# Exploring a minibinder against a Pedobacter DUF4369 protein

The starting design is a helical minibinder of 89 residues that lays its second and fourth helices against the strands and loops of its target, a DUF4369 domain-containing protein from Pedobacter.

Target sequence: MTIKQILPITLSLCLFMSCKKNNEKVVFNGTYKGKFIEGLTNQLVSVNAEIKFDGTDYIATNGTGIFAVENSQIKFSMAYIATMDYIGNKVLNGDYKFVIKGDSLILDRITSEINYKNQYRLKRMN

Starting binder: SEALERWKERLENFDYEDPEKGSEEMIDLMFEALKNPEIQKYVLENLDEILAEIEKALKEAKSPEVKMFVHIVKFKFLGLMEMIKRKRQ

Modelled complex:
Amino acid sequence: MTIKQILPITLSLCLFMSCKKNNEKVVFNGTYKGKFIEGLTNQLVSVNAEIKFDGTDYIATNGTGIFAVENSQIKFSMAYIATMDYIGNKVLNGDYKFVIKGDSLILDRITSEINYKNQYRLKRMN
Amino acid sequence: SEALERWKERLENFDYEDPEKGSEEMIDLMFEALKNPEIQKYVLENLDEILAEIEKALKEAKSPEVKMFVHIVKFKFLGLMEMIKRKRQ
Repeated sequence: MTIKQILPITLSLCLFMSCKKNNEKVVFNGTYKGKFIEGLTNQLVSVNAEIKFDGTDYIATNGTGIFAVENSQIKFSMAYIATMDYIGNKVLNGDYKFVIKGDSLILDRITSEINYKNQYRLKRMN
Repeated sequence: SEALERWKERLENFDYEDPEKGSEEMIDLMFEALKNPEIQKYVLENLDEILAEIEKALKEAKSPEVKMFVHIVKFKFLGLMEMIKRKRQ
């Protein structure tokens, strides 16, 4: 009786963990600091950048709102867009590809613009 | 609460004339507000007062760099308000 009960529970846990591989969602939590690099290839500007992730919320140097992760992409949705035309390419909003290597996080904005860079190069601080 | 009173003091002492340090402090203040319902309630109830202080800082800003920073602070608070409203729905 005990062995029969343990075996089904163990198999269920293994299957559940195997199905959880389908949850290769990257969970972003904590503080990331580094540089934001933006501009045309011959006019790149590099400035300090910080992003805090918590649950579905993000708070960054140039953006605040909700984020969602799917298929190695992050979609940032800013909670407020100013009535003044705040330059959209300079804010953390829209779709980005991400690469994680250890504590490094690289975000590249998904855009059709050739010779334009919009990249965050960050390190996890905690 | 003590957390709210400390948060209020940090906001009242916020240095609008120091964009680099101010940016980091503002991110920390917003992060704390999003985690603390008491601070969220305070922000909701005192938004007009907070925005008035930001507008005062904008009028007193001495350089284009400081003016831009104060505009960013205003936009961060408007964004914070929208996120607080979403959490409380």

On binder helix 2, I27, M30, F31 and L34 gather around target I59, while D28 and K35 form salt bridges with target K52 and D54. On helix 4, I72, F75 and L78 meet the target loop carrying Y80 and Y86, and K87 pairs with target D57.

All structures and outcomes here come from computation, and none has been measured in a laboratory. Each mutant is made from, and compared with, the best design so far, called the incumbent.

## 1. F75->A/K76->N/L78->F

What does F75->A/K76->N/L78->F do on helix 4?

It brings a large predicted gain and becomes the incumbent. Binder A75 still touches target Y86 but gives up target A82. Binder K76 hydrogen-bonded to the backbone of target A60 and T61; N76 keeps the T61 bond and adds one to target T64. F78, like the leucine before it, rests on target Y80. Shorter side chains at 75 and 76 may let the helix settle closer, though no single substitution can be credited.

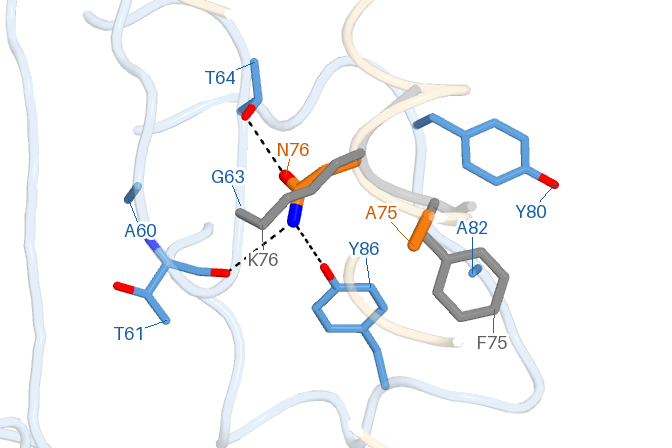
K76->N and F75->A near target T61, T64, Y80 and Y86, with old side chains gray, new ones orange and target residues blue. Throughout, dashed lines are the polar contacts of just the one model drawn; the text counts only contacts that most of the models share.

## 2. F31->N/M83->E/K87->R

How does F31->N/M83->E/K87->R fare?

It falls far behind in the prediction, with no reliable placement on the target. In the incumbent, F31 covers target K52, D54 and I59, M83 lies against target D57, G65, I66 and A79, and K87 pairs with target D57. Arginine keeps the positive charge, so losing two hydrophobic side chains and putting an acid near D57 seem the likelier causes.

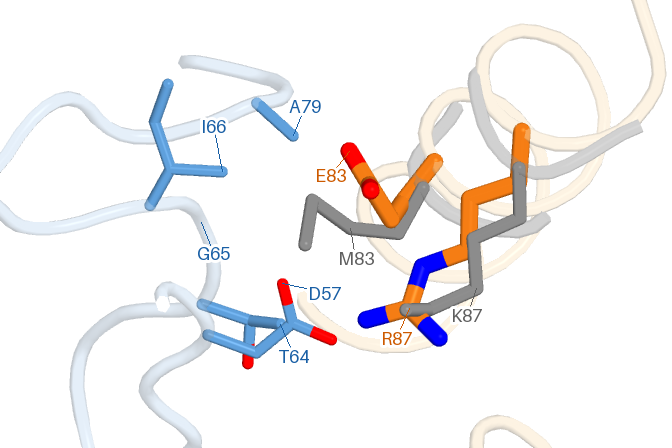
M83->E and K87->R overlaid on the incumbent's pose, near target D57, I66 and A79.

## 3. E20->L/H71->R

What follows from E20->L/H71->R, with one substitution on each binding helix?

A large predicted loss follows, and the binding arrangement becomes uncertain. Leucine cannot make the hydrogen bond from binder E20 to target N48, while arginine puts a longer, charged side chain where H71 touched target D85. Either could be responsible.

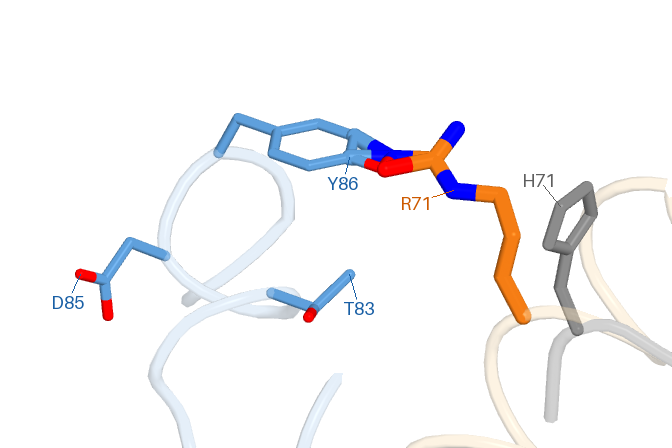
H71->R beside target T83, D85 and Y86.

## 4. F31->W/K87->Q

How does F31->W/K87->Q compare with the incumbent?

It is predicted to weaken binding. On helix 2, W31 keeps the phenylalanine's partners and also reaches target D57 and Y58. On helix 4, however, neutral Q87 only grazes D57, losing the salt bridge, and binder D28 loses its bridge to target K52. The wider ring may not make up for the lost charge pairs, or may itself fit poorly.

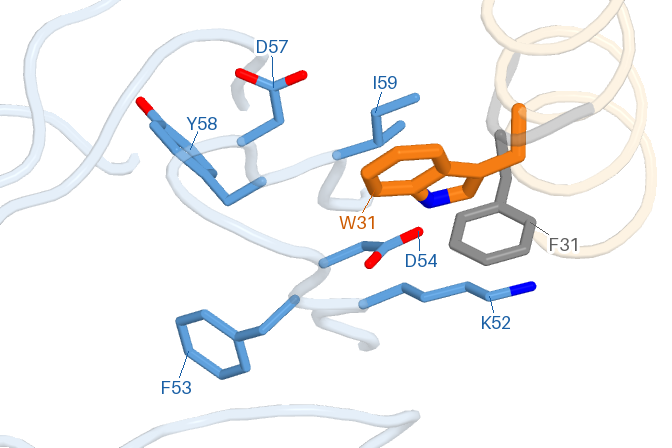
F31->W among target K52, D54, D57, Y58 and I59.

## 5. F78->W/G79->A

What happens with the adjacent helix 4 substitutions F78->W/G79->A?

The mutant comes out ahead in the prediction, and both substitutions are carried forward. Binder position 78 stays on target Y80. Where G79 hardly reached target A79 and Y80, the new methyl group meets target T64. Alanine may fill a small gap and also steady the helix, but its effect is not separated from tryptophan's.

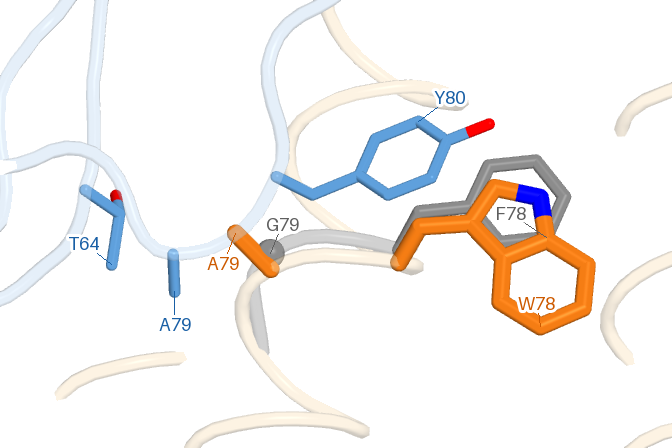
G79->A and F78->W with target T64, A79 and Y80.

## 6. M26->Q

What does M26->Q change on helix 2?

It is predicted to strengthen binding, making this the new incumbent. Methionine only brushed target A60 and T61, whereas glutamine hydrogen-bonds to the T61 backbone. An amide of similar length plausibly suits the exposed backbone of this loop. Other contacts shift too: binder M68 reaches target K90, and the bridge from binder D28 to target K52 disappears.

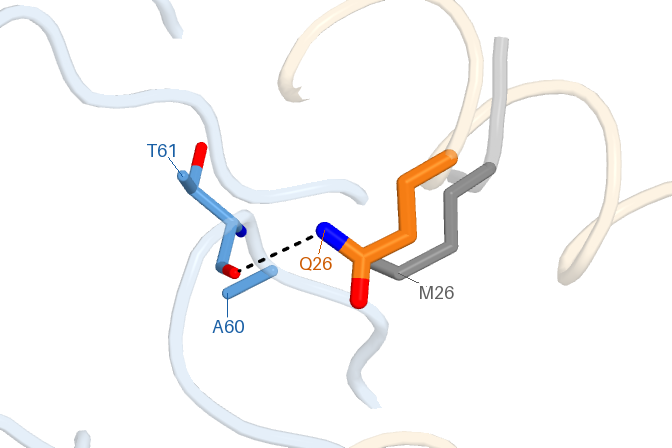
M26->Q next to target A60 and T61.

## 7. A79->M

What is the effect of A79->M on the binder's fourth helix?

It is predicted to be very harmful, leaving no dependable model of the complex. The binder's alanine nestles among target T64, M78 and A79. That space probably accepts a methyl group but cannot hold methionine without pushing the helix away.

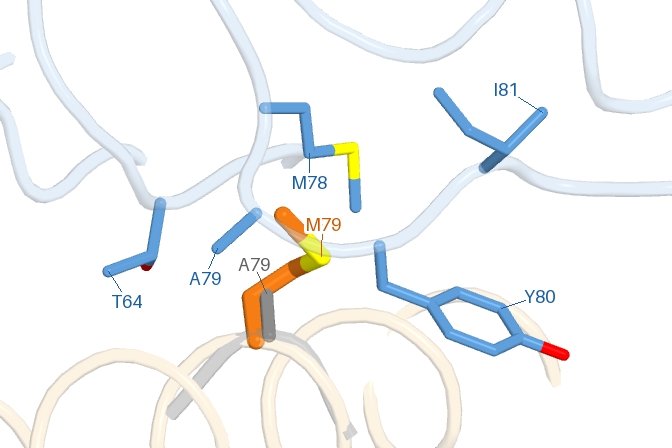
A79->M superimposed on the incumbent's pose, among target T64, M78, A79 and Y80.

## 8. H71->R

How does H71->R behave on its own?

It produces a large predicted loss, and the binder finds no clear position. In the incumbent, H71 on helix 4 touches target M84 and Y86 and hydrogen-bonds to the latter. Long, charged arginine probably cannot reproduce the compact ring's fit. This substitution could also account for mutant 3, although that does not clear E20->L.

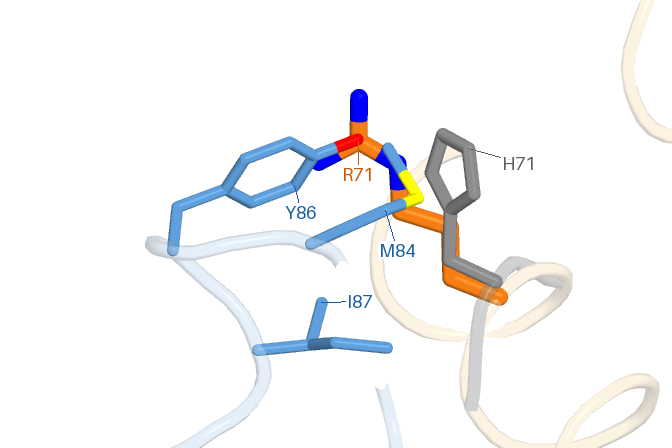
H71->R placed on the incumbent's pose, near target M84, Y86 and I87.

## 9. S23->L/I72->A/R86->D

Where does S23->L/I72->A/R86->D leave the design?

It lands far behind in the prediction, without a trustworthy bound structure. Binder S23 on helix 2 sat against target T61; on helix 4, I72 met target N62 and R86 skimmed target A79. Crowding at 23, lost packing at 72 and charge reversal at 86 are all possible causes.

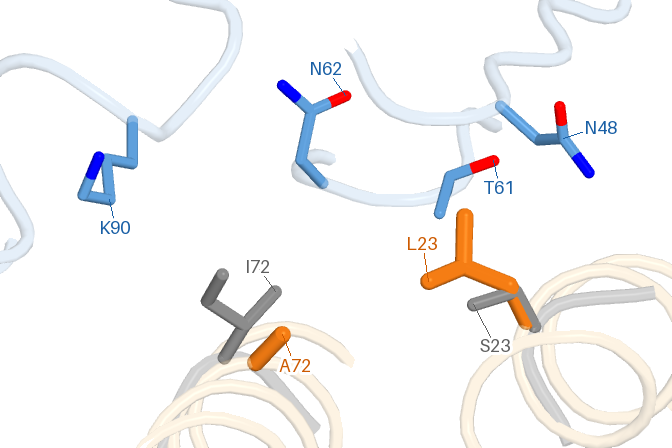
I72->A and S23->L overlaid on the incumbent's pose, with target N48, T61, N62 and K90.

## 10. E24->N/L34->R

What comes of E24->N/L34->R on helix 2?

It is predicted to weaken binding greatly. Binder position 24 remains at the fringe of target E50. R34 retains leucine's contact with target I59 and adds salt bridges to target D54 and D57, so the contacts do not explain the loss. One possibility is that a charge is costly within the hydrophobic cluster around I59.

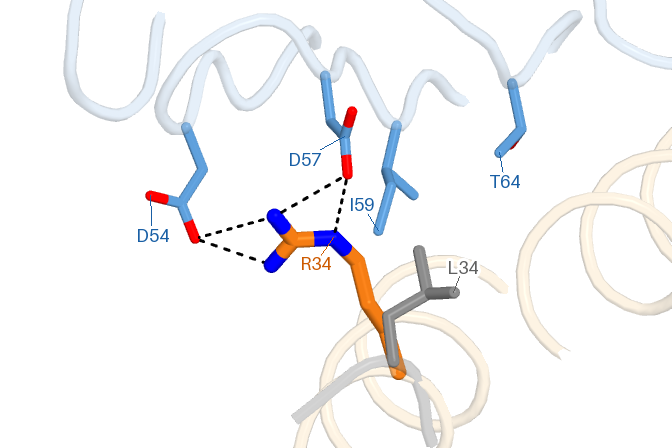
L34->R with target D54, D57 and I59.

## 11. I72->M

How does I72->M on helix 4 turn out?

It is predicted to be harmless, with no real gain, so the incumbent stays. Methionine keeps the contact with target N62 and extends to target I87 and K90. Meanwhile, binder Q26 and H71 lose their hydrogen bonds to target T61 and Y86. The added packing and lost bonds may roughly cancel.

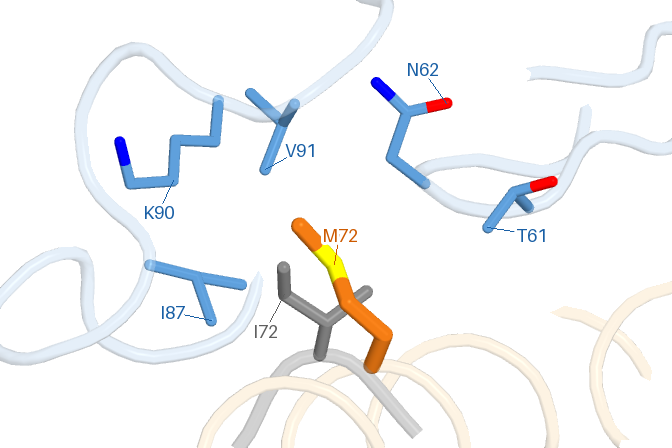
I72->M near target N62, I87 and K90.

## 12. L34->P/E82->M

What does the pair L34->P/E82->M do?

It gives a predicted loss. On helix 2, proline nearly abandons leucine's contact with target I59; on helix 4, M82 touches target A79 just as glutamate did. Proline also tends to disrupt helices, making it the likelier culprit, though it is not tested alone.

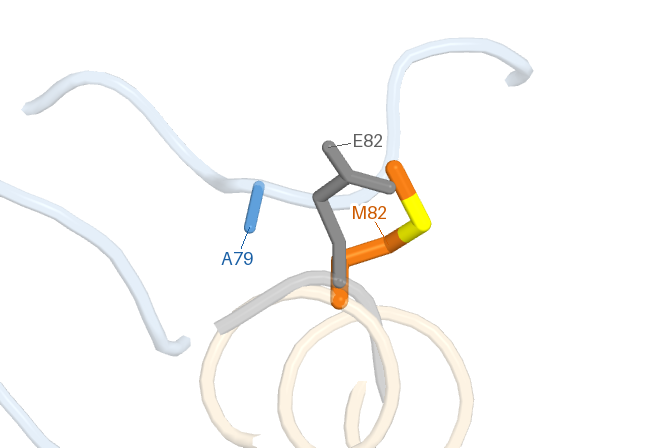
E82->M beside target A79.

## 13. R86->W

What happens with R86->W, near the end of helix 4?

The predicted loss is large, and the binder's placement becomes unreliable. Arginine made only glancing contact with target A79, which does little to explain the result. A bulky ring may not fit here, or the positive charge may support the binder's own structure.

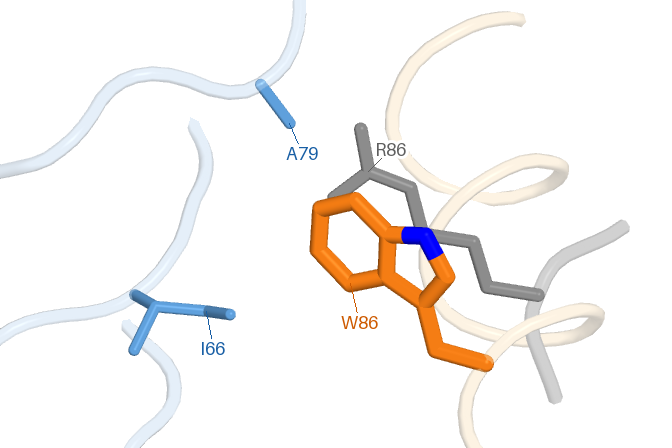
R86->W near target I66 and A79.

## 14. S23->Y/E82->I/K87->E

How does the design respond to S23->Y/E82->I/K87->E?

It comes out far behind in the prediction, with no convincing docked arrangement. Tyrosine adds bulk where binder S23 met target T61, and isoleucine replaces the glutamate against target A79. Binder K87 becomes an acid, turning attraction to target D57 into probable repulsion. Their separate effects are unknown.

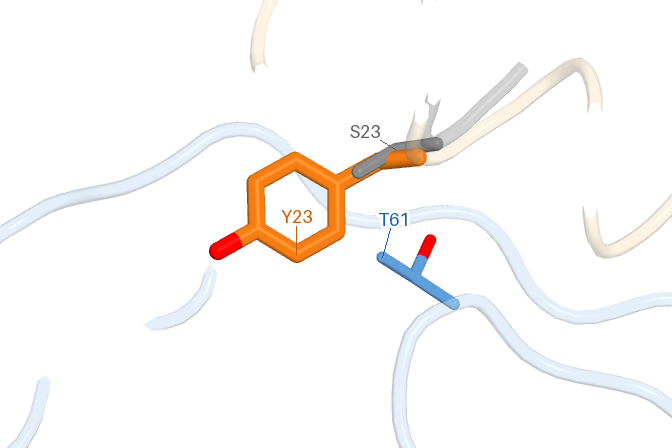
S23->Y superimposed on the incumbent's pose, beside target T61.

## 15. E20->Y/Q26->D/A75->S

What results from E20->Y/Q26->D/A75->S?

The combination is predicted to be very harmful and yields no credible binding position. Binder E20 and Q26 hydrogen-bonded to target N48 and the T61 backbone, while A75 rested on target Y80. Tyrosine is bulkier than glutamate, aspartate lacks glutamine's reach and hydrogen-bond donor, and serine makes a small nonpolar contact polar. Any of these could contribute.

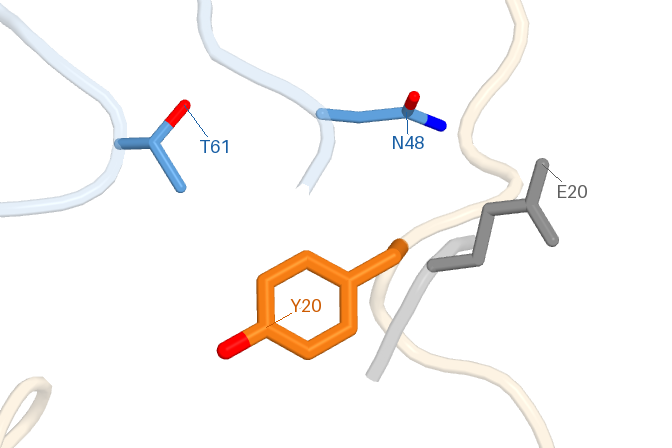
E20->Y placed on the incumbent's pose, with target N48 and T61.

## 16. L34->W

How does L34->W fare on helix 2?

Binding is predicted to weaken sharply, and the complex cannot be modelled with confidence. Leucine lay against target I59, where tryptophan may be too large. Together with the mutants containing arginine and proline here, this suggests a preference for a medium-sized, helix-friendly hydrophobic residue.

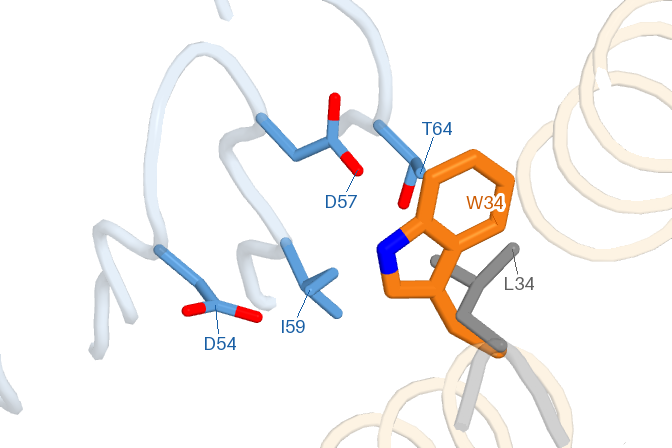
L34->W overlaid on the incumbent's pose, near target D54, D57 and I59.

## 17. W78->L

What does W78->L, restoring the starting residue, do on helix 4?

It is predicted to be helpful and is kept. Leucine still contacts target Y80, while binder I27 regains target I59 and binder N76 adds a hydrogen bond to the backbone of target G63. The smaller side chain may let both helices seat better. This hints that mutants 1 and 5 owed their gains to substitutions other than the aromatics at 78.

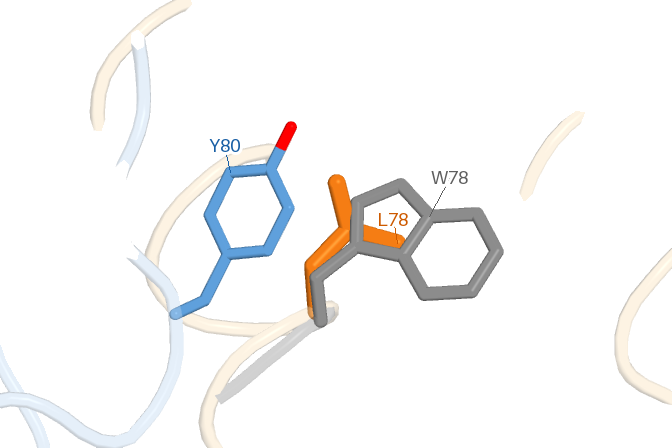
W78->L against target Y80.

## 18. I72->A

What does I72->A do by itself?

It comes out behind in the prediction, so isoleucine stays. Alanine touches target Y86 instead of N62, and binder Q26 and N76 lose their hydrogen bonds to the backbone of target T61 and G63. Since methionine was tolerated, this helix 4 position appears to need some hydrophobic bulk against the loop.

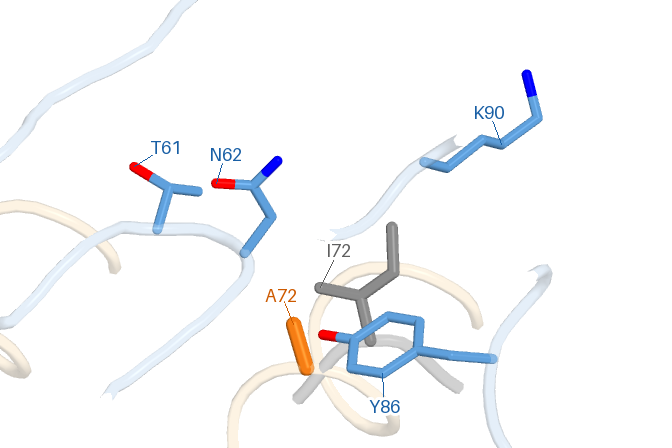
I72->A among target T61, N62, Y86 and K90.

## What does this target want from a binder?

The best design is mutant 17, a large predicted gain over the start, with a confidently modelled interface. It carries M26->Q/F75->A/K76->N/G79->A.

Final binder: SEALERWKERLENFDYEDPEKGSEEQIDLMFEALKNPEIQKYVLENLDEILAEIEKALKEAKSPEVKMFVHIVKANFLALMEMIKRKRQ

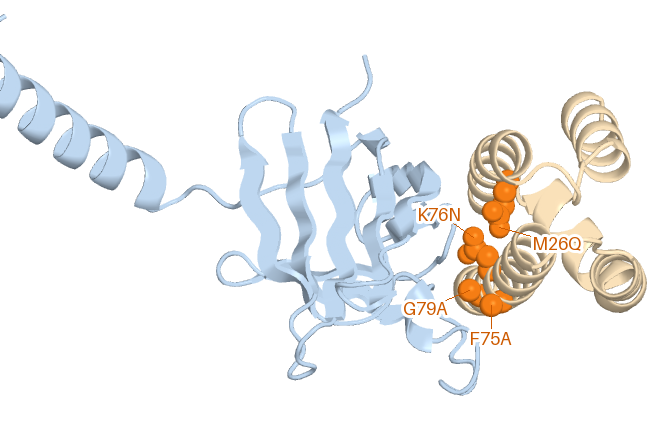
The whole final complex, with the target pale blue, the binder pale orange and side chains that differ from the start as orange spheres.

On helix 2, the predictions favor hydrophobic cover for target I59, supplied by binder I27, M30, F31 and L34. Beside this cluster, binder K35 and K87 offer positive charges to target D54 and D57. Every mutant altering K87 falls behind, although each also carries other substitutions.

Along the target stretch from A60 to T64, they favor neutral amides that can hydrogen-bond to backbone: binder Q26, tested alone, and N76, introduced in a group. Around N76, the favored helix 4 has small alanines at 75 and 79, leucine at 78 against target Y80, isoleucine or methionine at 72 against target N62, and M83 over target G65 and I66.

The predictions argue against methionine at binder position 79, tryptophan at 34, 78 or 86, arginine at 71 and alanine at 72. With less certainty, they also discourage bulk at 23, arginine or proline at 34, and acids facing target D57. Overall, they favor side chains sized to let both helices lie close to the target, and extra contacts alone do not ensure a predicted gain.